The surface this nanobody covers, on an AraC family transcriptional regulator from Cytophagales, is made of a helix carrying acidic and hydrophobic side chains and neighbouring strands rich in tyrosine.

Target sequence, possibly a single domain of the protein: MKLLSITDFKDYSFDKKCDVVTIYSNYIMHREFPNGKAYLYHTGSFFIEVLYSSLHRKIQTINAFDDVRMLAPYAETVSLADLNF

Starting nanobody: QVQLQESGGGLEQPGGSLRLSCATSGVIFEPPRVGWYRQAPGKQRELVATFINDVDINYADFVEGRFTISRDNAKNTVYLQMNGLRPEDTAVYYCHARVFDPDLGQFLEYWGQGTQVTVSS

Predicted complex (target, then binder):
């Protein structure tokens, strides 16, 4: 299997980025914020984040990162929700 | 559930014109990728023209400016105006949509049943 590189992905058109999310990635989780959601996916070598606006009913951005420190918002959101202080 | 229904196909002479329509129904989440593919006998289905967001359009190279895709959001309808028809344009033309489902976090794809376009040789 040919692994996608994050550098190539970042140069893809919006349409091609949508293909990668659909075909070559696996959904991990999402987090909610007012008027939207962020969805997290993994391709086997990097993460993809889709920001969706429920207010405008459209995808705002499709971003990619391979630095696991960028996962912090997802880890904290799950931890806080689970503890329910 | 998204449903797509094509109409407007038929028989035409070389140099003639046809206008294809695709009525869409159901919940469509942005950004909509919606447009037209075609398949001639014995060939692979190929892109003709598609919206890839509200304003941007992708045309296949073979269109050569002869076809124009448009939409009427009030009627939930996508059109393909086909001018300068050639015998090689003979194919079944399919409406296609790819939508993002925010409940599933997935892109979903839908196809119409197709409409025949025949250009005499």
């Amino acid at each position: 299997m040919k692994l996608l590189s994050i550098t190539d992905f970042k140069d893809y058109s919006f349409d091609k980025k949508c293909d990668v999310v659909t075909i070559y990635s696996n959904y991990i989780m999402h987090r909610e914020f007012p008027n939207g959601k962020a969805y997290l996916y993994h391709t086997g070598s990097f993460f993809i984040e889709v920001l969706y606006s429920s207010l405008h009913r459209k995808i705002q951005t499709i971003n990619a990162f391979d630095d696991v420190r960028m996962l912090a918002p997802y880890a904290e959101t799950v931890s806080l929700a689970d503890l329910n202080f | 559930q998204v449903q797509l229904q094509e109409s407007g196909g038929g028989l035409e002479q070389p140099g003639g014109s046809l206008r294809l329509s695709c009525a869409t129904s159901g919940v469509i989440f942005e950004p909509p990728r919606v447009g037209w593919y075609r398949q001639a006998p014995g060939k692979q289905r190929e892109l003709v023209a598609t919206f890839i967001n509200d304003v941007d359009i992708n045309y296949a190279d073979f269109v050569e400016g002869r076809f124009t895709i448009s939409r009427d959001n009030a009627k939930n309808t996508v059109y393909l105006q086909m001018n300068g028809l050639r015998p090689e344009d003979t194919a079944v033309y399919y409406c296609h949509a790819r939508v993002f489902d925010p409940d599933l976090g997935q892109f979903l794809e839908y196809w119409g049943q197709g409409t025949q376009v025949t250009v005499s040789s």

All structures and effects on binding here are computational predictions, and none is measured. Residues are numbered sequentially along each chain, without an antibody numbering scheme.

At the start, binder Arg33 in CDR1 forms a salt bridge with target Asp15, and Arg98 in CDR3 pairs with target Asp15 and Asp19. Also in CDR3, Phe100 rests against target Tyr39, Tyr52 and Ile59, and Phe107 against target Cys18, Val21, Thr22 and Ile59. Each round changes the working design, the best binder so far, and is compared with it.

In round 1, Glu109→Tyr in CDR3 is predicted to be binding-neutral. The glutamate has no lasting contact, while the tyrosine leans on Thr22 of the target helix. That contact apparently adds little, and the starting nanobody remains the working design.

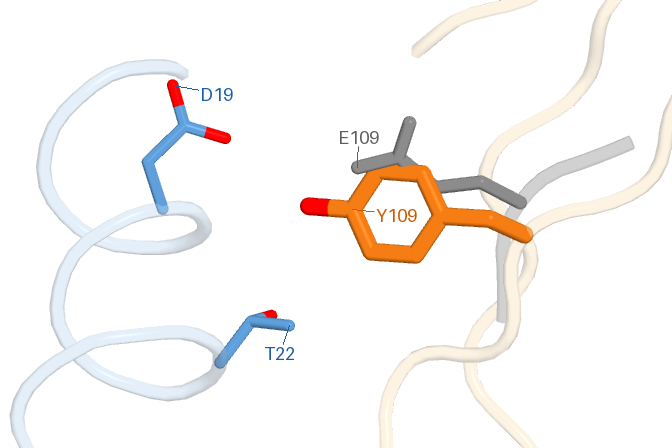
Glu109→Tyr beside target Asp19 and Thr22, with the old side chain in gray, the new one in orange and target residues in blue. Dashes in these pictures mark polar contacts in a single prediction; the text goes by what most predictions agree on, which may be fewer bonds.

In round 2, the Gly105→Pro variant is predicted to bind more tightly than the working design. The proline keeps this CDR3 position's backbone hydrogen bond to target Tyr41 and adds packing against target Tyr27 and Tyr39. Binder Gln106 gains contacts with target Val21 and Thr22, while Pro102 loses its hold on target Tyr52. Proline plausibly both stiffens the loop and suits the aromatic faces. Pro105 is carried forward.

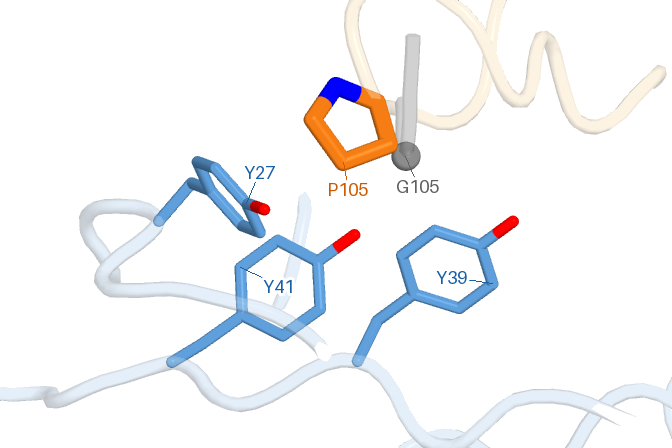
Gly105→Pro with target Tyr27, Tyr39 and Tyr41.

In round 3, the Arg98→Ser variant engages the target far less strongly in the model. Besides its salt bridges, the arginine hydrogen-bonds to the backbone of target Asp15 and lies against target Cys18. Serine, short and uncharged, keeps none of this. Binder Arg33 picks up target Asp19, evidently without compensating, and Arg98 stays.

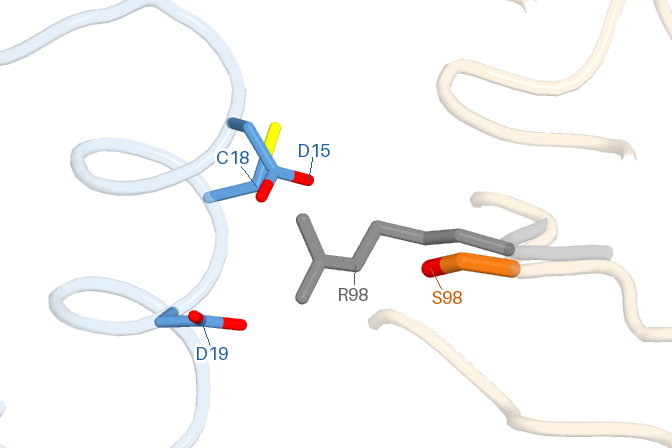
Arg98→Ser with target Asp15, Cys18 and Asp19.

In round 4, Asn53→Phe in CDR2 together with Arg98→Tyr is a large predicted loss. Beforehand, Asn53 touches target Phe14 and Arg98 holds the target's aspartates; afterwards, the binder cannot be placed reliably. Losing the positive charge is a likely cause, but the two changes cannot be separated, and both are dropped.

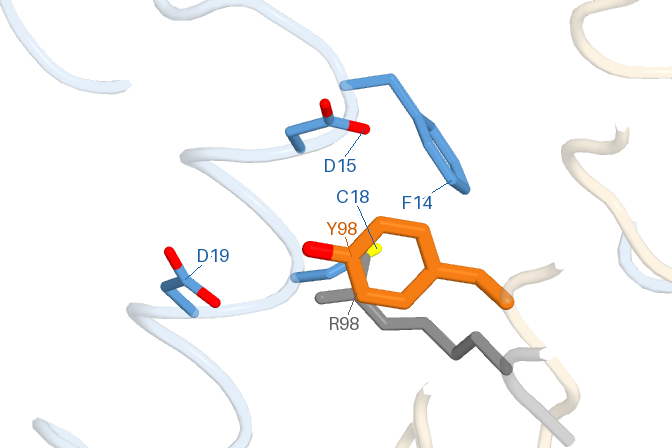
Arg98→Tyr with target Phe14, Asp15, Cys18 and Asp19.

In round 5, the complex with the Ile28→Asn variant is computed to be less tight. The backbone of this CDR1 isoleucine hydrogen-bonds to target Arg57, whereas the asparagine makes no persistent contact. Since the lost bond belongs to the backbone, the side chain may act indirectly by shaping the loop. Ile28 is retained.

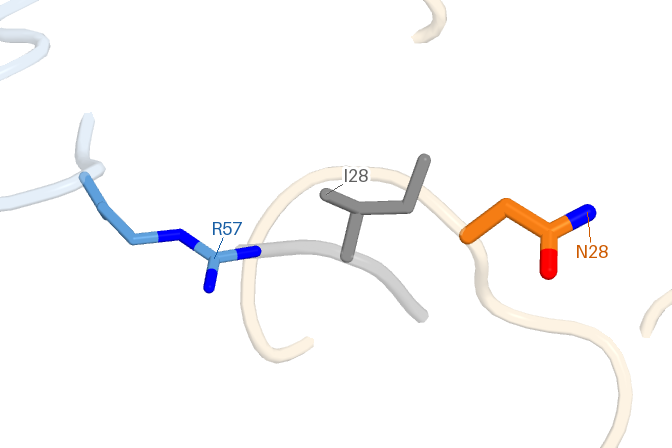
Ile28→Asn with target Arg57.

In round 6, the Gln106→Tyr variant is expected to engage the target about as strongly as the working design. Glutamine touches and hydrogen-bonds to target Val21 and Thr22. Tyrosine keeps the packing, extends it to target Tyr27 and Tyr41, and bonds to the Tyr27 backbone instead, while the backbone of binder Phe107 bonds to target Thr22. The trade seems even, and Gln106 stays.

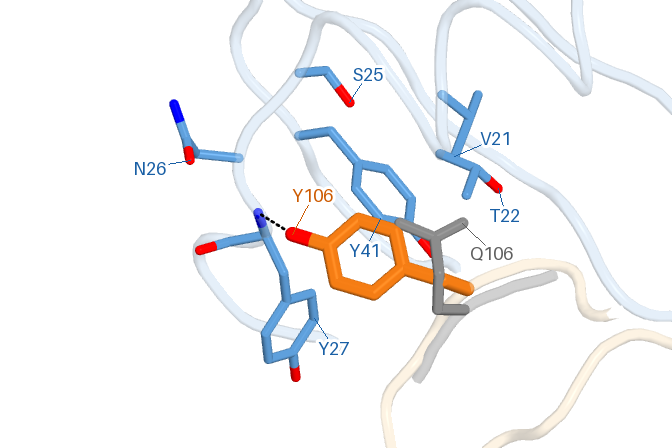
Gln106→Tyr with target Val21, Thr22, Tyr27 and Tyr41.

In round 7, Phe100→Val is a large predicted loss for binding. In the working design the ring sits among target Tyr39, Val50 and Ile59, and with valine no dependable binding arrangement emerges. Valine is probably too small to fill this hydrophobic site, and the change is discarded.

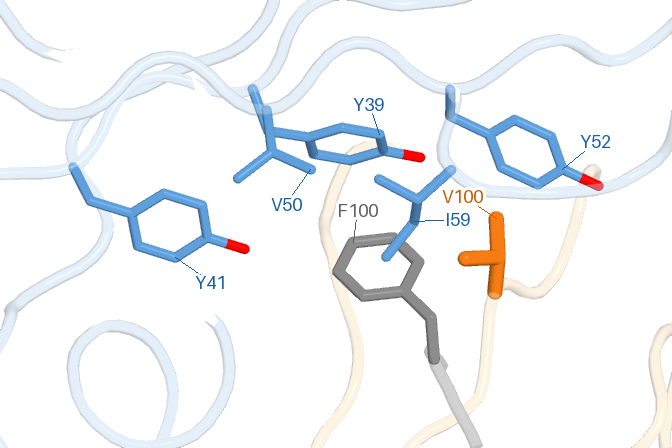
Phe100→Val with target Tyr39, Val50, Tyr52 and Ile59.

In round 8, the Phe100→Leu variant is predicted to bind far less tightly. Leucine is closer to phenylalanine in size, yet the binder's placement is again uncertain. Hydrophobicity alone seems insufficient, which suggests that the site needs the ring's reach or flat shape. Phe100 stays.

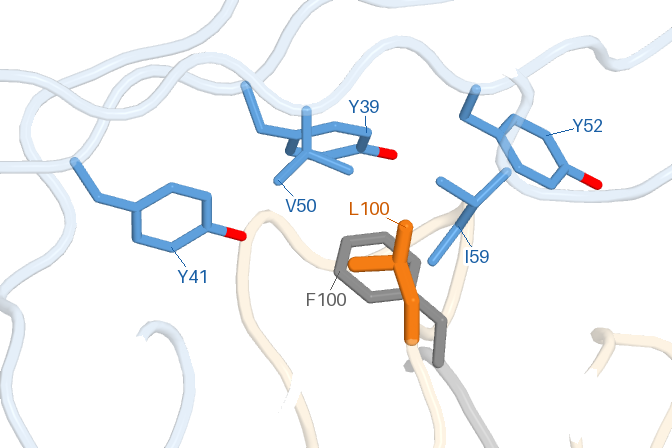
Phe100→Leu with target Tyr39, Val50, Tyr52 and Ile59.

In round 9, the Arg98→Asp variant is modelled as engaging the target far less strongly. Aspartate loses the arginine's contacts and brings negative charge toward target Asp15 and Asp19. Binder Gln106 also lets go of target Val21 and Thr22, and Arg33 again reaches target Asp19 without rescuing the design. As neutral serine also fares badly, the missing arginine may be explanation enough. Arg98 is kept.

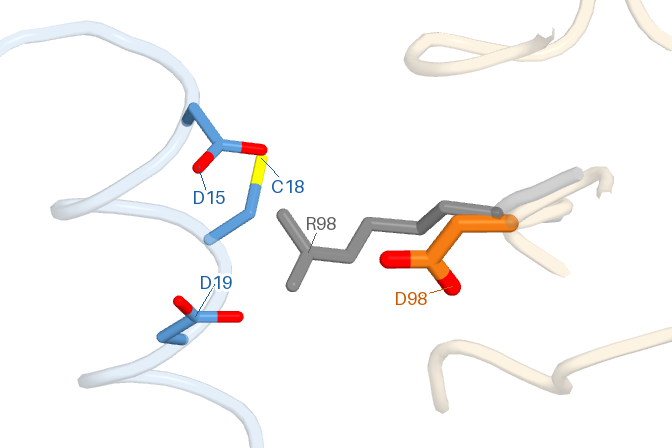
Arg98→Asp with target Asp15, Cys18 and Asp19.

In round 10, Phe107→Tyr is a large computed loss. The phenylalanine nestles among target Cys18, Val21 and Ile59, while the tyrosine variant yields no trustworthy complex. The only addition is a hydroxyl, which presumably lacks room or a polar partner in this nonpolar site. Phe107 remains.

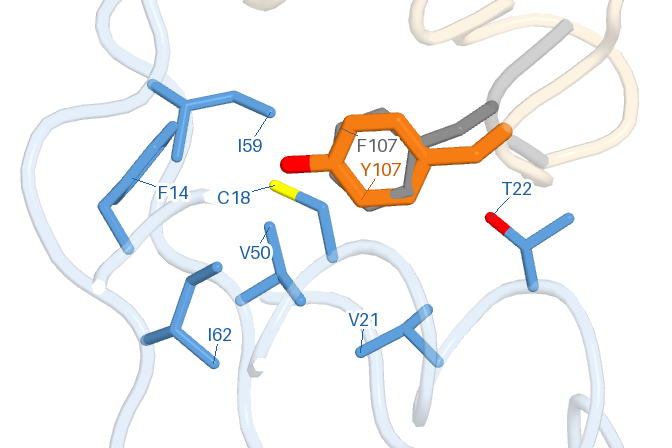
Phe107→Tyr with target Phe14, Cys18, Val21, Val50 and Ile59.

In round 11, the complex with the Pro102→Glu variant is predicted to be tighter. This CDR3 proline only grazes target Tyr39, whereas glutamate forms a salt bridge with Lys37 on a target strand. Binder Asn53 also gains a hydrogen bond to the backbone of target Ile59. Putting a complementary charge at an underused position probably helps, and Glu102 joins the working design.

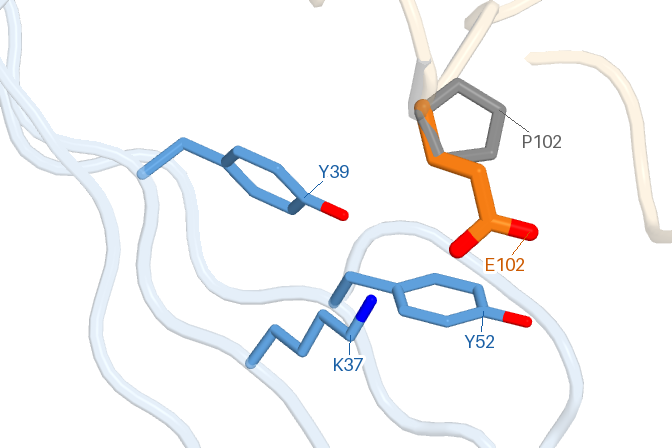
Pro102→Glu with target Lys37, Tyr39 and Tyr52.

In round 12, the variant combining Pro32→Asn in CDR1 with Glu109→Tyr engages the target more strongly in the model. Position 32 only brushes target Phe14, Cys18 and Ile59, before and after. Glu109 by now sits near the like-charged target Asp19, and tyrosine replaces that pairing with hydrogen bonds to target Asp19 and Thr22. Binder Arg33 gains a salt bridge to target Asp19, Phe100 meets target Tyr52, and the Glu102 backbone bonds to target Tyr39, though Glu30 leaves target Lys58.

Relief of repulsion is a plausible reason, but Glu109→Tyr alone is neutral on the starting design, so neither change can take sole credit. Both are carried forward.

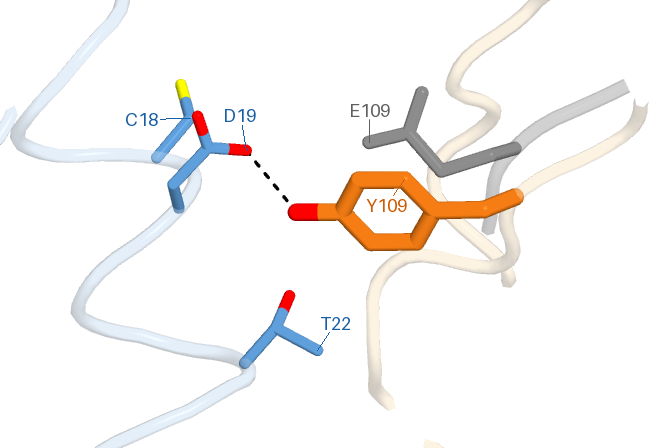
Glu109→Tyr with target Cys18, Asp19 and Thr22.

In round 13, Asn32→Leu is a large predicted loss. Leucine presses against target Lys58 and Ile59, where asparagine only skims the surface. However, binder Arg33 loses its bridge to target Asp19, and Ile52 comes away from target Phe14 and Asp15. The bulkier side chain may push its neighbours off the helix. Asn32 stays.

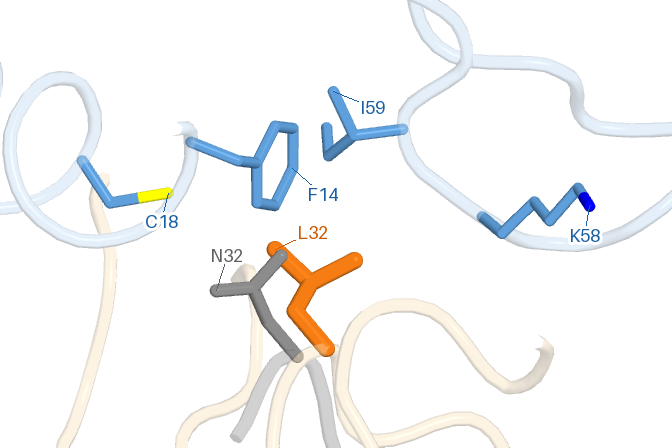
Asn32→Leu with target Phe14, Cys18, Lys58 and Ile59.

In round 14, the Gln106→Leu variant is predicted to bind about as tightly as the working design. Leucine gives up the glutamine's hydrogen bonds and touches only target Thr22, to which the backbone of binder Phe107 now bonds. As with tyrosine, the side-chain bonds appear replaceable. Gln106 is left in place.

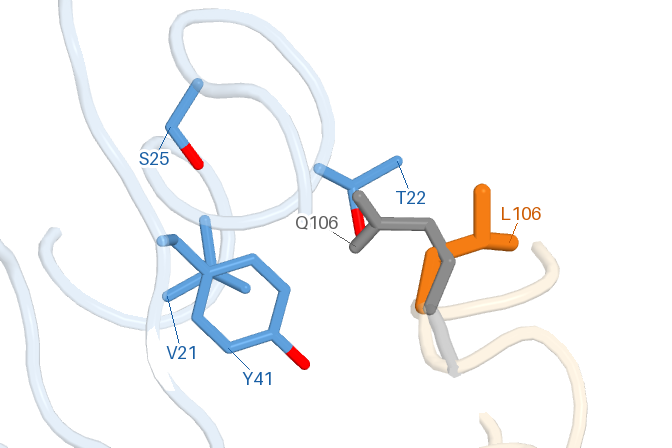
Gln106→Leu with target Val21, Thr22, Ser25 and Tyr41.

In round 15, the Pro105→Trp variant is expected to engage the target less strongly. Tryptophan preserves the contacts with target Tyr27, Tyr39 and Tyr41 and adds target His30, while binder Glu102 bonds to target Ser54. These contacts do not explain the loss, which may reflect the missing backbone restraint of proline. Pro105 is kept.

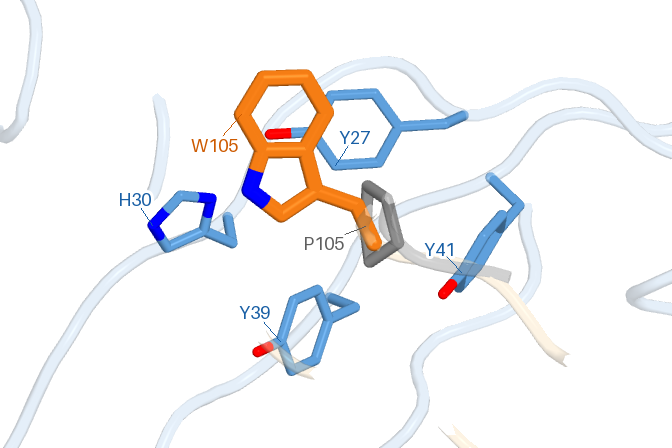
Pro105→Trp with target Tyr27, His30, Tyr39 and Tyr41.

In round 16, Phe100→Leu, now on a design containing Asn32, Glu102 and Tyr109, is a large predicted loss. Phenylalanine spans target Tyr39, Tyr52 and Ile59, but leucine reaches only Tyr39, and binder Glu102 loses its backbone bond to that residue. This supports the idea that the ring is needed to fill the site, and Phe100 stays.

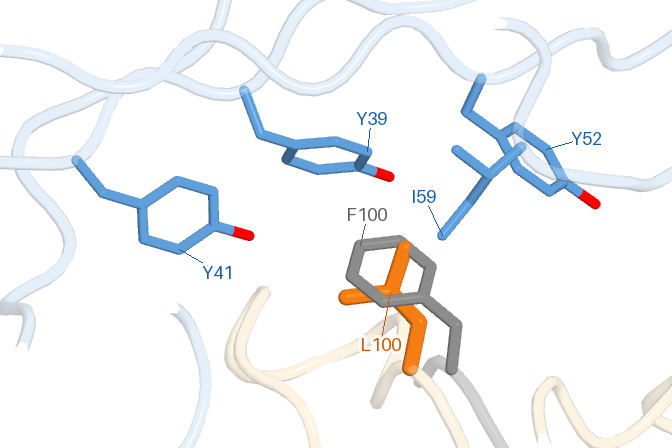
Phe100→Leu with target Tyr39, Tyr41, Tyr52 and Ile59.

In round 17, the complex with the Tyr109→Asp variant is computed to be far less tight. Aspartate forfeits the hydrogen bonds to target Asp19 and Thr22 and places a negative charge beside Asp19. Binder Arg33 loses its bridge there, and Ile52 and Asn53 lose contacts with the target helix. Repulsion probably contributes, although the starting design does as well with glutamate here as with tyrosine. Tyr109 is retained.

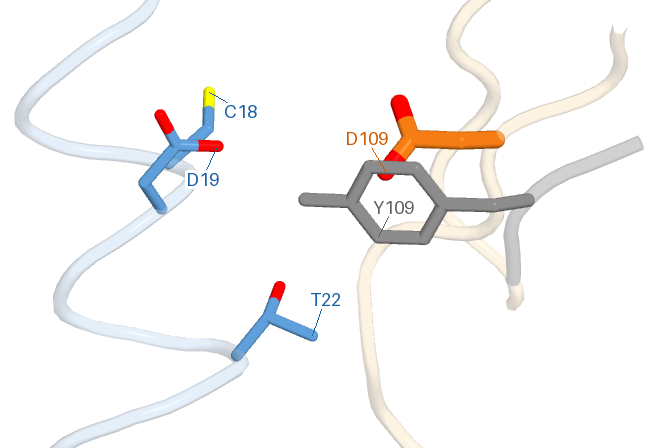
Tyr109→Asp with target Cys18, Asp19 and Thr22.

The best design overall comes from round 12 and carries Pro32→Asn, Pro102→Glu, Gly105→Pro and Glu109→Tyr. It is predicted to bind far better than the starting nanobody, with a confidently modelled interface.

Final sequence: QVQLQESGGGLEQPGGSLRLSCATSGVIFEPNRVGWYRQAPGKQRELVATFINDVDINYADFVEGRFTISRDNAKNTVYLQMNGLRPEDTAVYYCHARVFDEDLPQFLYYWGQGTQVTVSS

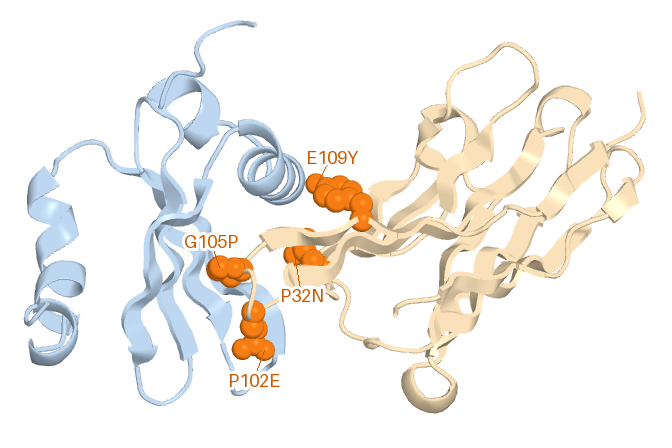
The whole final complex, with the target in pale blue, the binder in pale orange and the side chains that differ from the start as orange spheres.

Against this target, the predictions favor positive charge facing the helix and phenylalanine rings in the hydrophobic sites. Binder Arg98, accompanied by Arg33, should meet target Asp15 and Asp19. Phe100 belongs against target Tyr39, Tyr52 and Ile59, and Phe107 against target Cys18, Val21 and Ile59.

Around that core, they favor proline at binder position 105 against the target's tyrosines, and glutamate at 102. That glutamate contacts target Tyr39 and Tyr52 in the final model, so its bridge to target Lys37 may not persist. Tyr109 is favored in combination with Asn32, and isoleucine over asparagine at 28. Position 106 accepts glutamine, tyrosine or leucine.

The changes to avoid, on these predictions, are replacing binder Arg98, shrinking Phe100 to an aliphatic side chain, adding a hydroxyl to Phe107, and placing aspartate at 109 beside target Asp19. Leucine at 32 and tryptophan at 105 are also disfavored, even though each touches more of the target.